# Designing a minibinder for nucleoid-associated protein lmo2703

Target, lmo2703: MRGMGNMQGMMKQMQKMQKEMAKAQADLEAQEFTGTAGGGMVTVKATGKRVITDVVINEEVVDPEDIEMLQDLVLAATNDVLKQIEDTTSQTMGKFTQGLNIPGM

Starting binder: SGNAEADFLIARMMQTAFIIAMLKMWLDNVPDEDISEKDKKKKQKELRKAIKENEKFLKKIKRDYKEAIA

The predicted pose of the binder on its target:
């Protein structure tokens, strides 16, 4: 009644969790994020693997006499998208590590 | 810690290592099961295959972890 039968059921539960965690990682890595600055004048798109996939700049902020403003907006939009990725990573993955005692922490 | 991705990958490594340990205990216990010798050999073959697959999976997770903390 006990023994290997209980282990088989426990193994199925552990494998289910293993698949759920793997899917969560794959989904996050494939997800697209959009950061903006200047009220949408600059847009930076990236995946959850932090690969930048697109930069869109509104012509109105392209001024050869003020390149520093454009640089500031690109920097801000990039940091915005990186912050969104960090927050989503923490939210998505943190629920799988809540209450765990991880050695060295 | 301050690296949620690394913490998550540590959890995946621990869970996979636990699965490997349980599979190895099951494999060691197959000779004592109340089934035919033919079925014991078949189950042992399947358990050894599952162990190998999980050990390979663990190696991939370890690589992902090293990249996450680089």
């Amino acid at each position: 009644m006990r023994g290997m039968g209980n282990m088989q059921g426990m193994m199925k539960q552990m494998q289910k969790m293993q698949k759920e965690m793997a899917k969560a990682q794959a989904d996050l890595e494939a997800q697209e994020f959009t950061g903006t600055a200047g009220g949408g004048m600059v847009t930076v798109k990236a995946t959850g693997k932090r690969v930048i996939t697109d930069v869109v700049i509104n012509e109105e902020v392209v001024d050869p006499e003020d390149i520093e403003m454009l640089q500031d907006l690109v920097l801000a939009a990039t940091n915005d998208v990186l912050k969104q990725i960090e927050d989503t990573t923490s939210q998505t993955m943190g629920k799988f590590t809540q209450g765990l005692n991880i050695p060295g922490m | 810690s301050g690296n949620a991705e690394a913490d998550f990958l540590i959890a995946r490594m621990m869970q996979t290592a636990f699965i490997i340990a349980m599979l190895k205990m099951w494999l060691d216990n197959v000779p004592d099961e109340d089934i035919s010798e033919k079925d014991k050999k078949k189950k042992q073959k399947e358990l050894r295959k599952a162990i190998k697959e999980n050990e390979k999976f663990l190696k991939k997770i370890k690589r992902d972890y090293k990249e996450a903390i680089a």

All structures and binding effects here are predicted by computation, not measured in experiments.

## Variant 1

Q: What does E5D+L9V do to the starting binder?

A: It is predicted to diminish binding greatly and is dropped. In the binder's first helix, E5 forms a salt bridge with target R50 and rests against M93, while L9 grazes target Q25. Shorter side chains may lose that reach, and both favor helices less, but the variant has no reliable modelled placement to check.

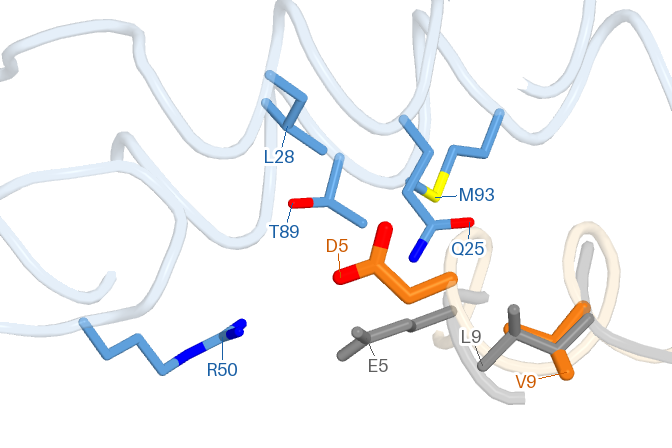
E5D+L9V overlaid on the earlier design's pose, with old side chains gray, new ones orange, and target residues including Q25, R50 and M93 blue. Here and below, any dashes link polar atoms that lie close in one sampled model; a bond that most other predictions lack is treated as absent in the text.

## Variant 2

Q: How does Q15L, midway along the first helix, fare?

A: A large boost in binding is predicted, making this the best design so far. Leucine gives up glutamine's hydrogen bond to the backbone of target M14 but still lies against M14, M17 and Q18. Its compact, nonpolar side chain may fit this methionine-rich patch better.

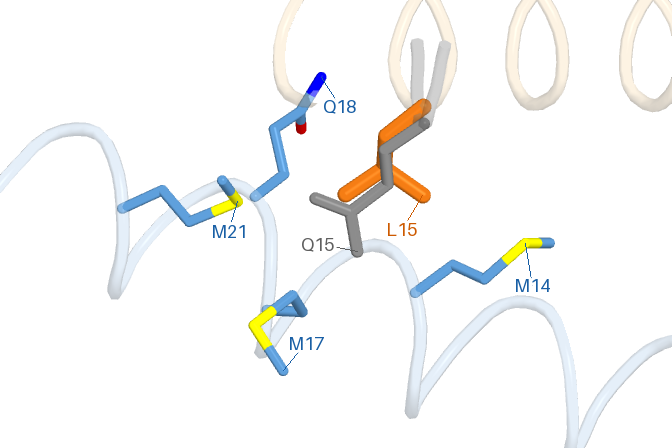
Q15L beside target M14, M17, Q18 and M21.

## Variant 3

Q: With L15 in place, what comes of F8Y+I10V?

A: Predicted binding hardly changes, so neither swap is kept. Y8 retains contact with target M21, M93 and F96 and adds a hydrogen bond to the M21 backbone. V10 loses isoleucine's hold on target I102 and M105, so gain and loss may cancel.

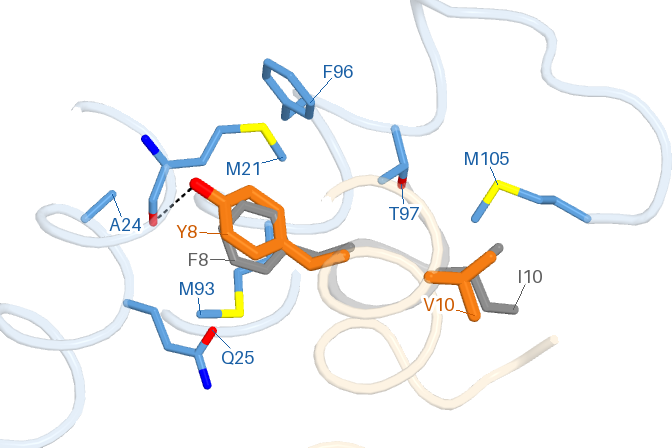
F8Y+I10V with target M21, M93, F96 and M105.

## Variant 4

Q: What about F8W+F57G, one swap in each helix?

A: The pair is predicted to diminish binding and is discarded. The larger W8 ring reaches additional target residues, A24, Q25 and T92, but G57 gives up phenylalanine's contacts with target Q18 and A22. Glycine may also loosen the second helix, though neither swap is tested alone.

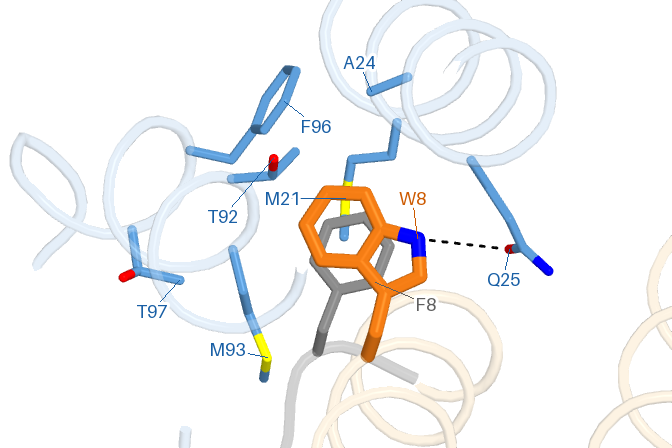
F8W among target M21, A24, Q25, T92, M93 and F96.

## Variant 5

Q: What follows from the smaller side chains of F18L+M22V?

A: They are predicted to boost binding, and both carry forward. L18 meets target M14 as phenylalanine does. V22 keeps target M7 and M11 but no longer reaches M10 or M14. Compact residues may nest more easily among flexible methionines, although the contacts alone do not explain the gain.

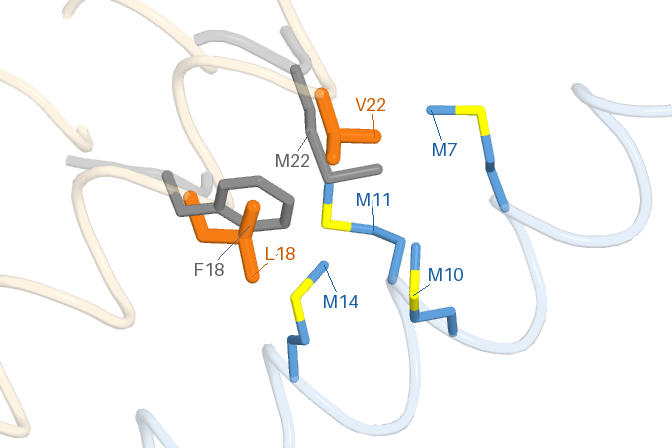
F18L+M22V facing target M7, M10, M11 and M14.

## Variant 6

Q: How does E5M+A50Q compare with the best design so far?

A: The prediction is a boost in binding, so both swaps stay. Binder position 5 shifts from target M93 to T89, while Q50 in the second helix brushes target Q15, where alanine has no steady contact. E5 shows no salt bridge in the preceding design, so its charge may be expendable. Either swap could account for the gain.

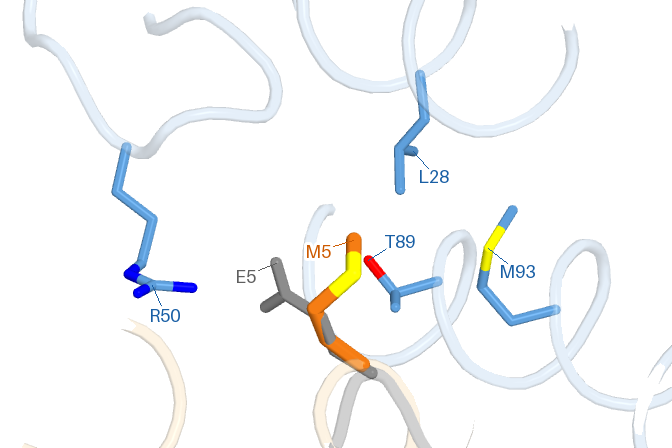
E5M near target L28, R50, T89 and M93.

## Variant 7

Q: What is the effect of I19R+D64A?

A: This variant is predicted to diminish binding sharply and is set aside. I19 sits among target M11, M14, Q15 and Q18, and D64 hydrogen-bonds to target Q25, despite lying near the like-charged E29. No dependable complex emerges, but putting a charge between methionines and removing that bond are plausible costs.

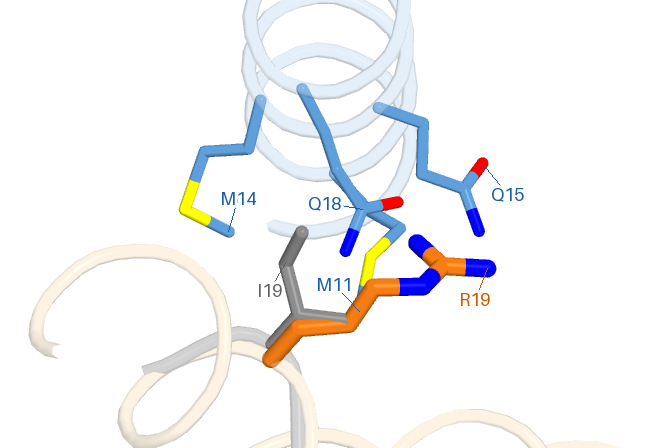
I19R overlaid on the earlier design's pose, with target M11, M14, Q15 and Q18.

## Variant 8

Q: How does the design respond to S1E+F8Y?

A: These swaps are predicted to diminish binding and are not retained. At the binder's tip, E1 loses serine's faint contact with target G104 and M105. Y8 again bonds to the backbone of target M21 and trades Q25 for T97. Since tyrosine is tolerated in variant 3, the cost may come from E1 or the changed surroundings.

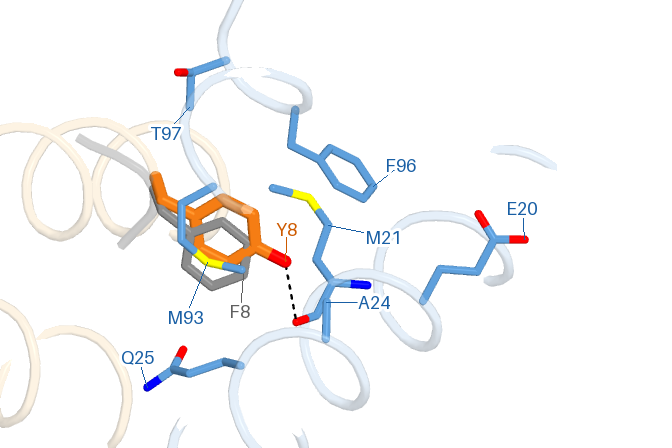
F8Y amid target M21, Q25, M93, F96 and T97.

## Variant 9

Q: What happens with L9P+L15I in the first helix?

A: Greatly diminished binding is predicted, and both leucines stay. I15 keeps target M14 and Q18 but loses M17. P9 skims target Q25 just as leucine does, yet proline lacks the backbone NH that a helix needs. Distortion of the helix is a likely contributor, though I15 may share the blame.

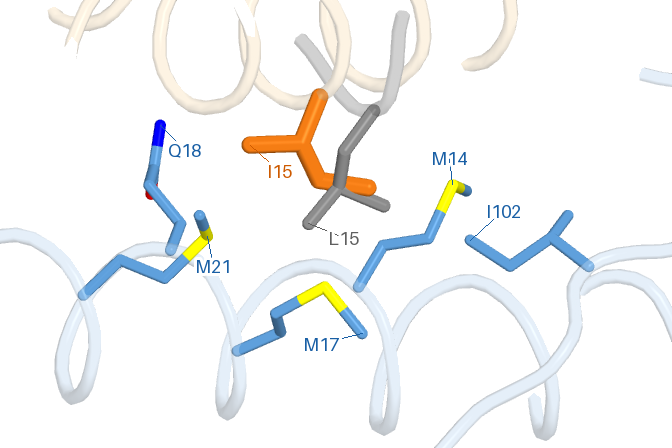
L15I alongside target M14, M17 and Q18.

## Variant 10

Q: What do the two aromatic rings of A11Y+R12Y bring?

A: Predicted binding stays about level, and the pair is left out. Y11 settles against target T97, L100, I102 and M105, well beyond alanine's light touch. Y12 keeps target M21 and A22 but exchanges arginine's hydrogen bond to Q25 for one to the A22 backbone. The broader contact yields no clear advantage.

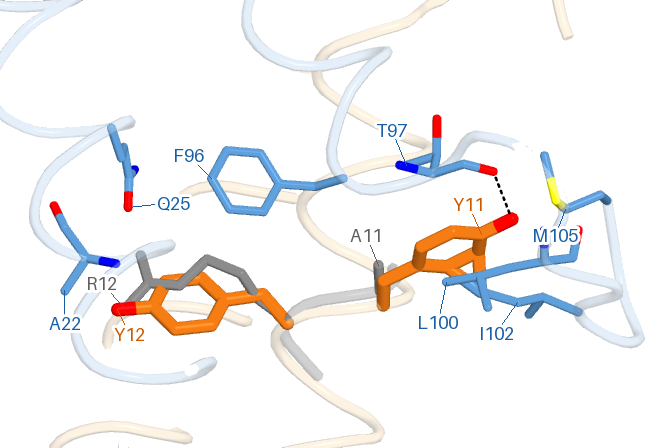
A11Y+R12Y with target A22, Q25, T97, L100, I102 and M105.

## Variant 11

Q: Where does L23Y+Q50E leave the design?

A: Binding is predicted to be much the same, so neither is adopted. Y23 preserves leucine's contact with target M11 and hydrogen-bonds to Q15, while E50 loses a marginal contact with that same target glutamine.

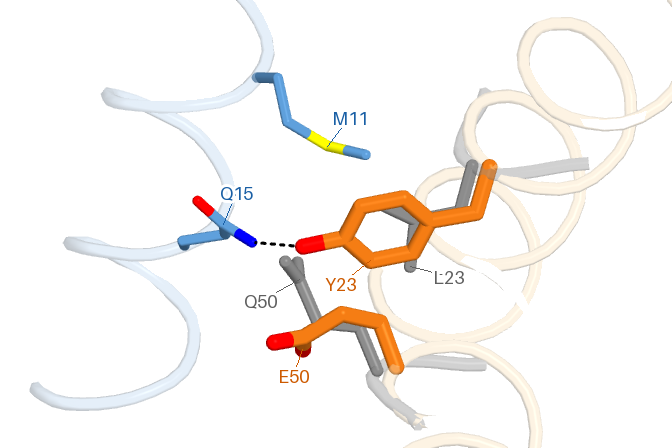
L23Y+Q50E next to target M11 and Q15.

## Variant 12

Q: And L23F+F57R?

A: Little change in binding is predicted, and the best design so far stands. F23 still covers target M11. R57 hydrogen-bonds to target Q18, which F57 only grazes, but competition from water may make such a bond worth little.

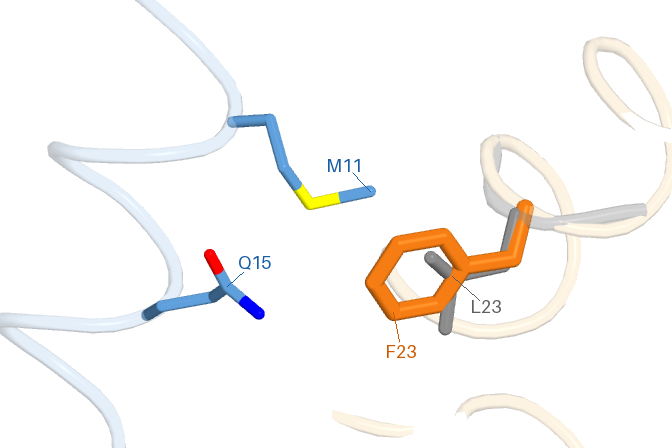
L23F beside target M11 and Q15.

## Variant 13

Q: What does N29D do late in the first helix?

A: It is predicted to leave binding about unchanged and is not kept. N29 only brushes target M4, and aspartate finds no steady partner, suggesting that this position is peripheral.

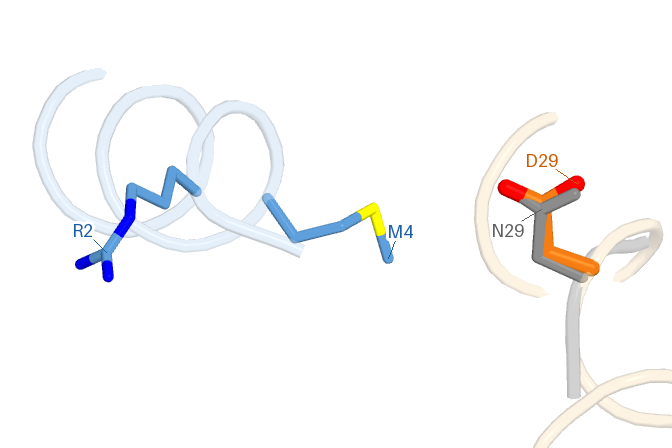
N29D near target R2 and M4.

## Variant 14

Q: How does D7A+R63K turn out?

A: Predicted binding holds steady, and the swaps are passed over. Binder position 7 moves from target I102 to M105, perhaps an even trade within one loop. Neither arginine nor lysine at binder position 63 engages the target consistently.

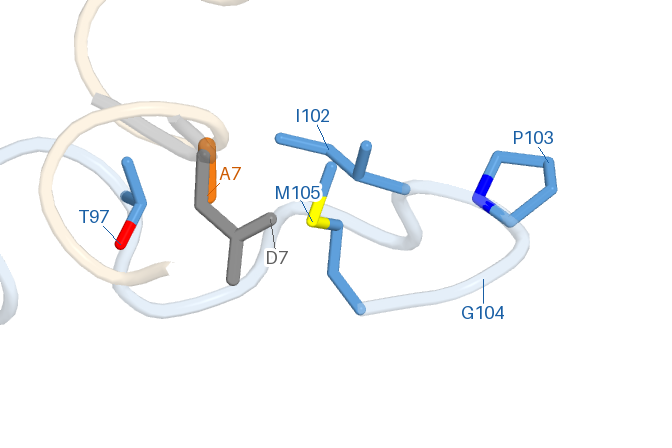
D7A by target T97, I102 and M105.

## Variant 15

Q: What results from L23H alone?

A: No appreciable shift in binding is predicted, so L23 remains. Histidine leans on target M11 as leucine, tyrosine and phenylalanine do, suggesting that this contact accepts varied bulky side chains.

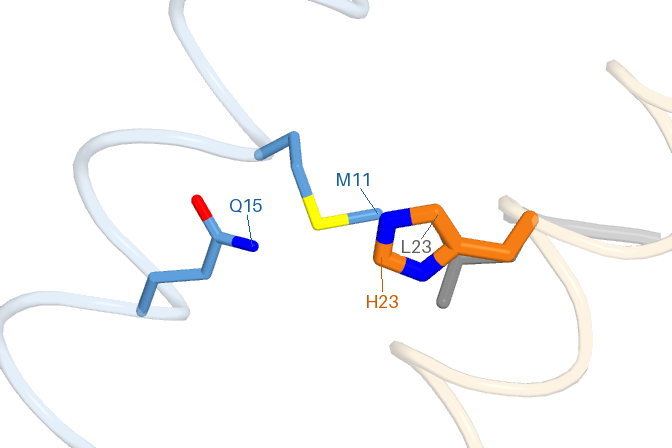
L23H with target M11 and Q15.

## Variant 16

Q: What if L18F restores the starting residue?

A: The reversal is predicted to be roughly neutral for binding, and L18 stays. Both residues touch target M14. This points to M22V as the likelier source of the gain in variant 5.

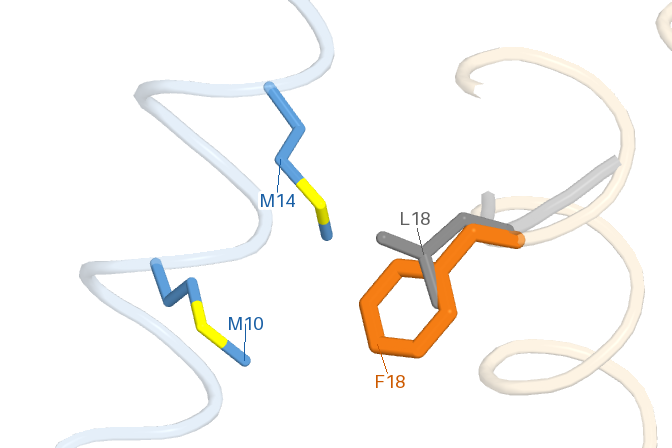
L18F opposite target M10 and M14.

## Variant 17

Q: How does L15N, a polar swap, perform?

A: Predicted binding is about equal, and L15 is retained. N15 loses target M17 but hydrogen-bonds to the M14 backbone and contacts Q18 and M21. Hydrophobicity alone therefore seems not to explain Q15L. Leucine and asparagine share a shape shorter than glutamine's, which may matter more.

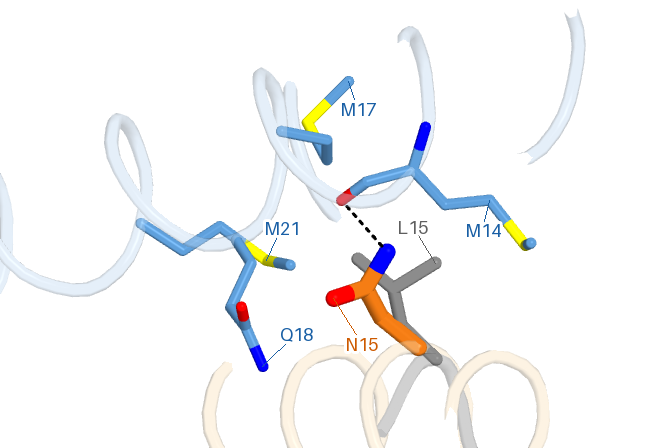
L15N among target M14, M17, Q18 and M21.

## Variant 18

Q: What does D32M+E33R do where the first helix meets the loop?

A: Binding is predicted to stay essentially the same, so neither swap is taken up. Neither position has a steady target contact before or after, which probably explains why the change in charge matters little.

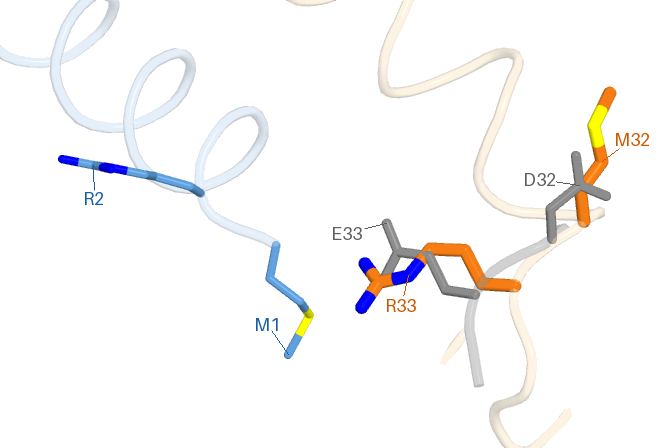
D32M+E33R with target M1 and R2.

## The best design and what the target wants

The best design overall is variant 6, carrying E5M+Q15L+F18L+M22V+A50Q. Together these swaps are predicted to boost binding greatly over the start, and the interface is modelled with confidence.

Final binder: SGNAMADFLIARMMLTALIIAVLKMWLDNVPDEDISEKDKKKKQKELRKQIKENEKFLKKIKRDYKEAIA

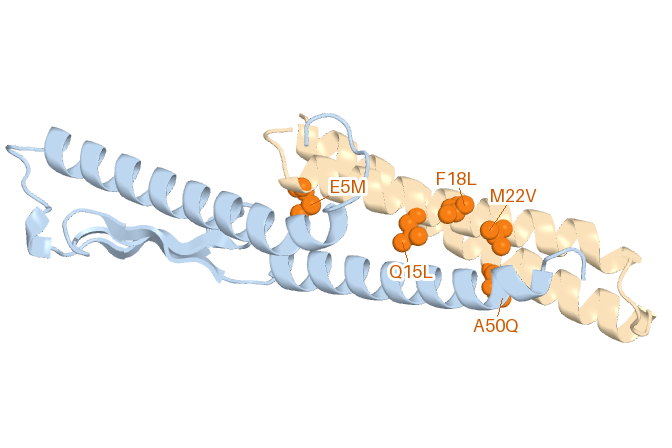
The final complex, with the target pale blue, the binder pale orange and side chains that differ from the start as orange spheres.

The predictions favor a largely nonpolar first helix laid along the target's methionines. Binder F8 supplies an aromatic ring for target M21, M93 and F96, while L15, I19, V22 and W26 cover the stretch from target M7 to Q18. Binder position 15 suits leucine or the similarly shaped asparagine, and 22 appears to prefer compact valine. Hydrogen bonds complete the interface, from binder R12 and D64 to target Q25 and from binder T16 and N54 to target Q18. On the binder, M5 and Q50 are favored as a pair, while 18 and 23 accept several bulky residues.

The predictions caution against proline or glycine within the helices, a charge at 19 combined with loss of D64, and shortening 5 and 9 together, though each warning comes from paired swaps. Extra contacts alone do not reliably boost predicted binding.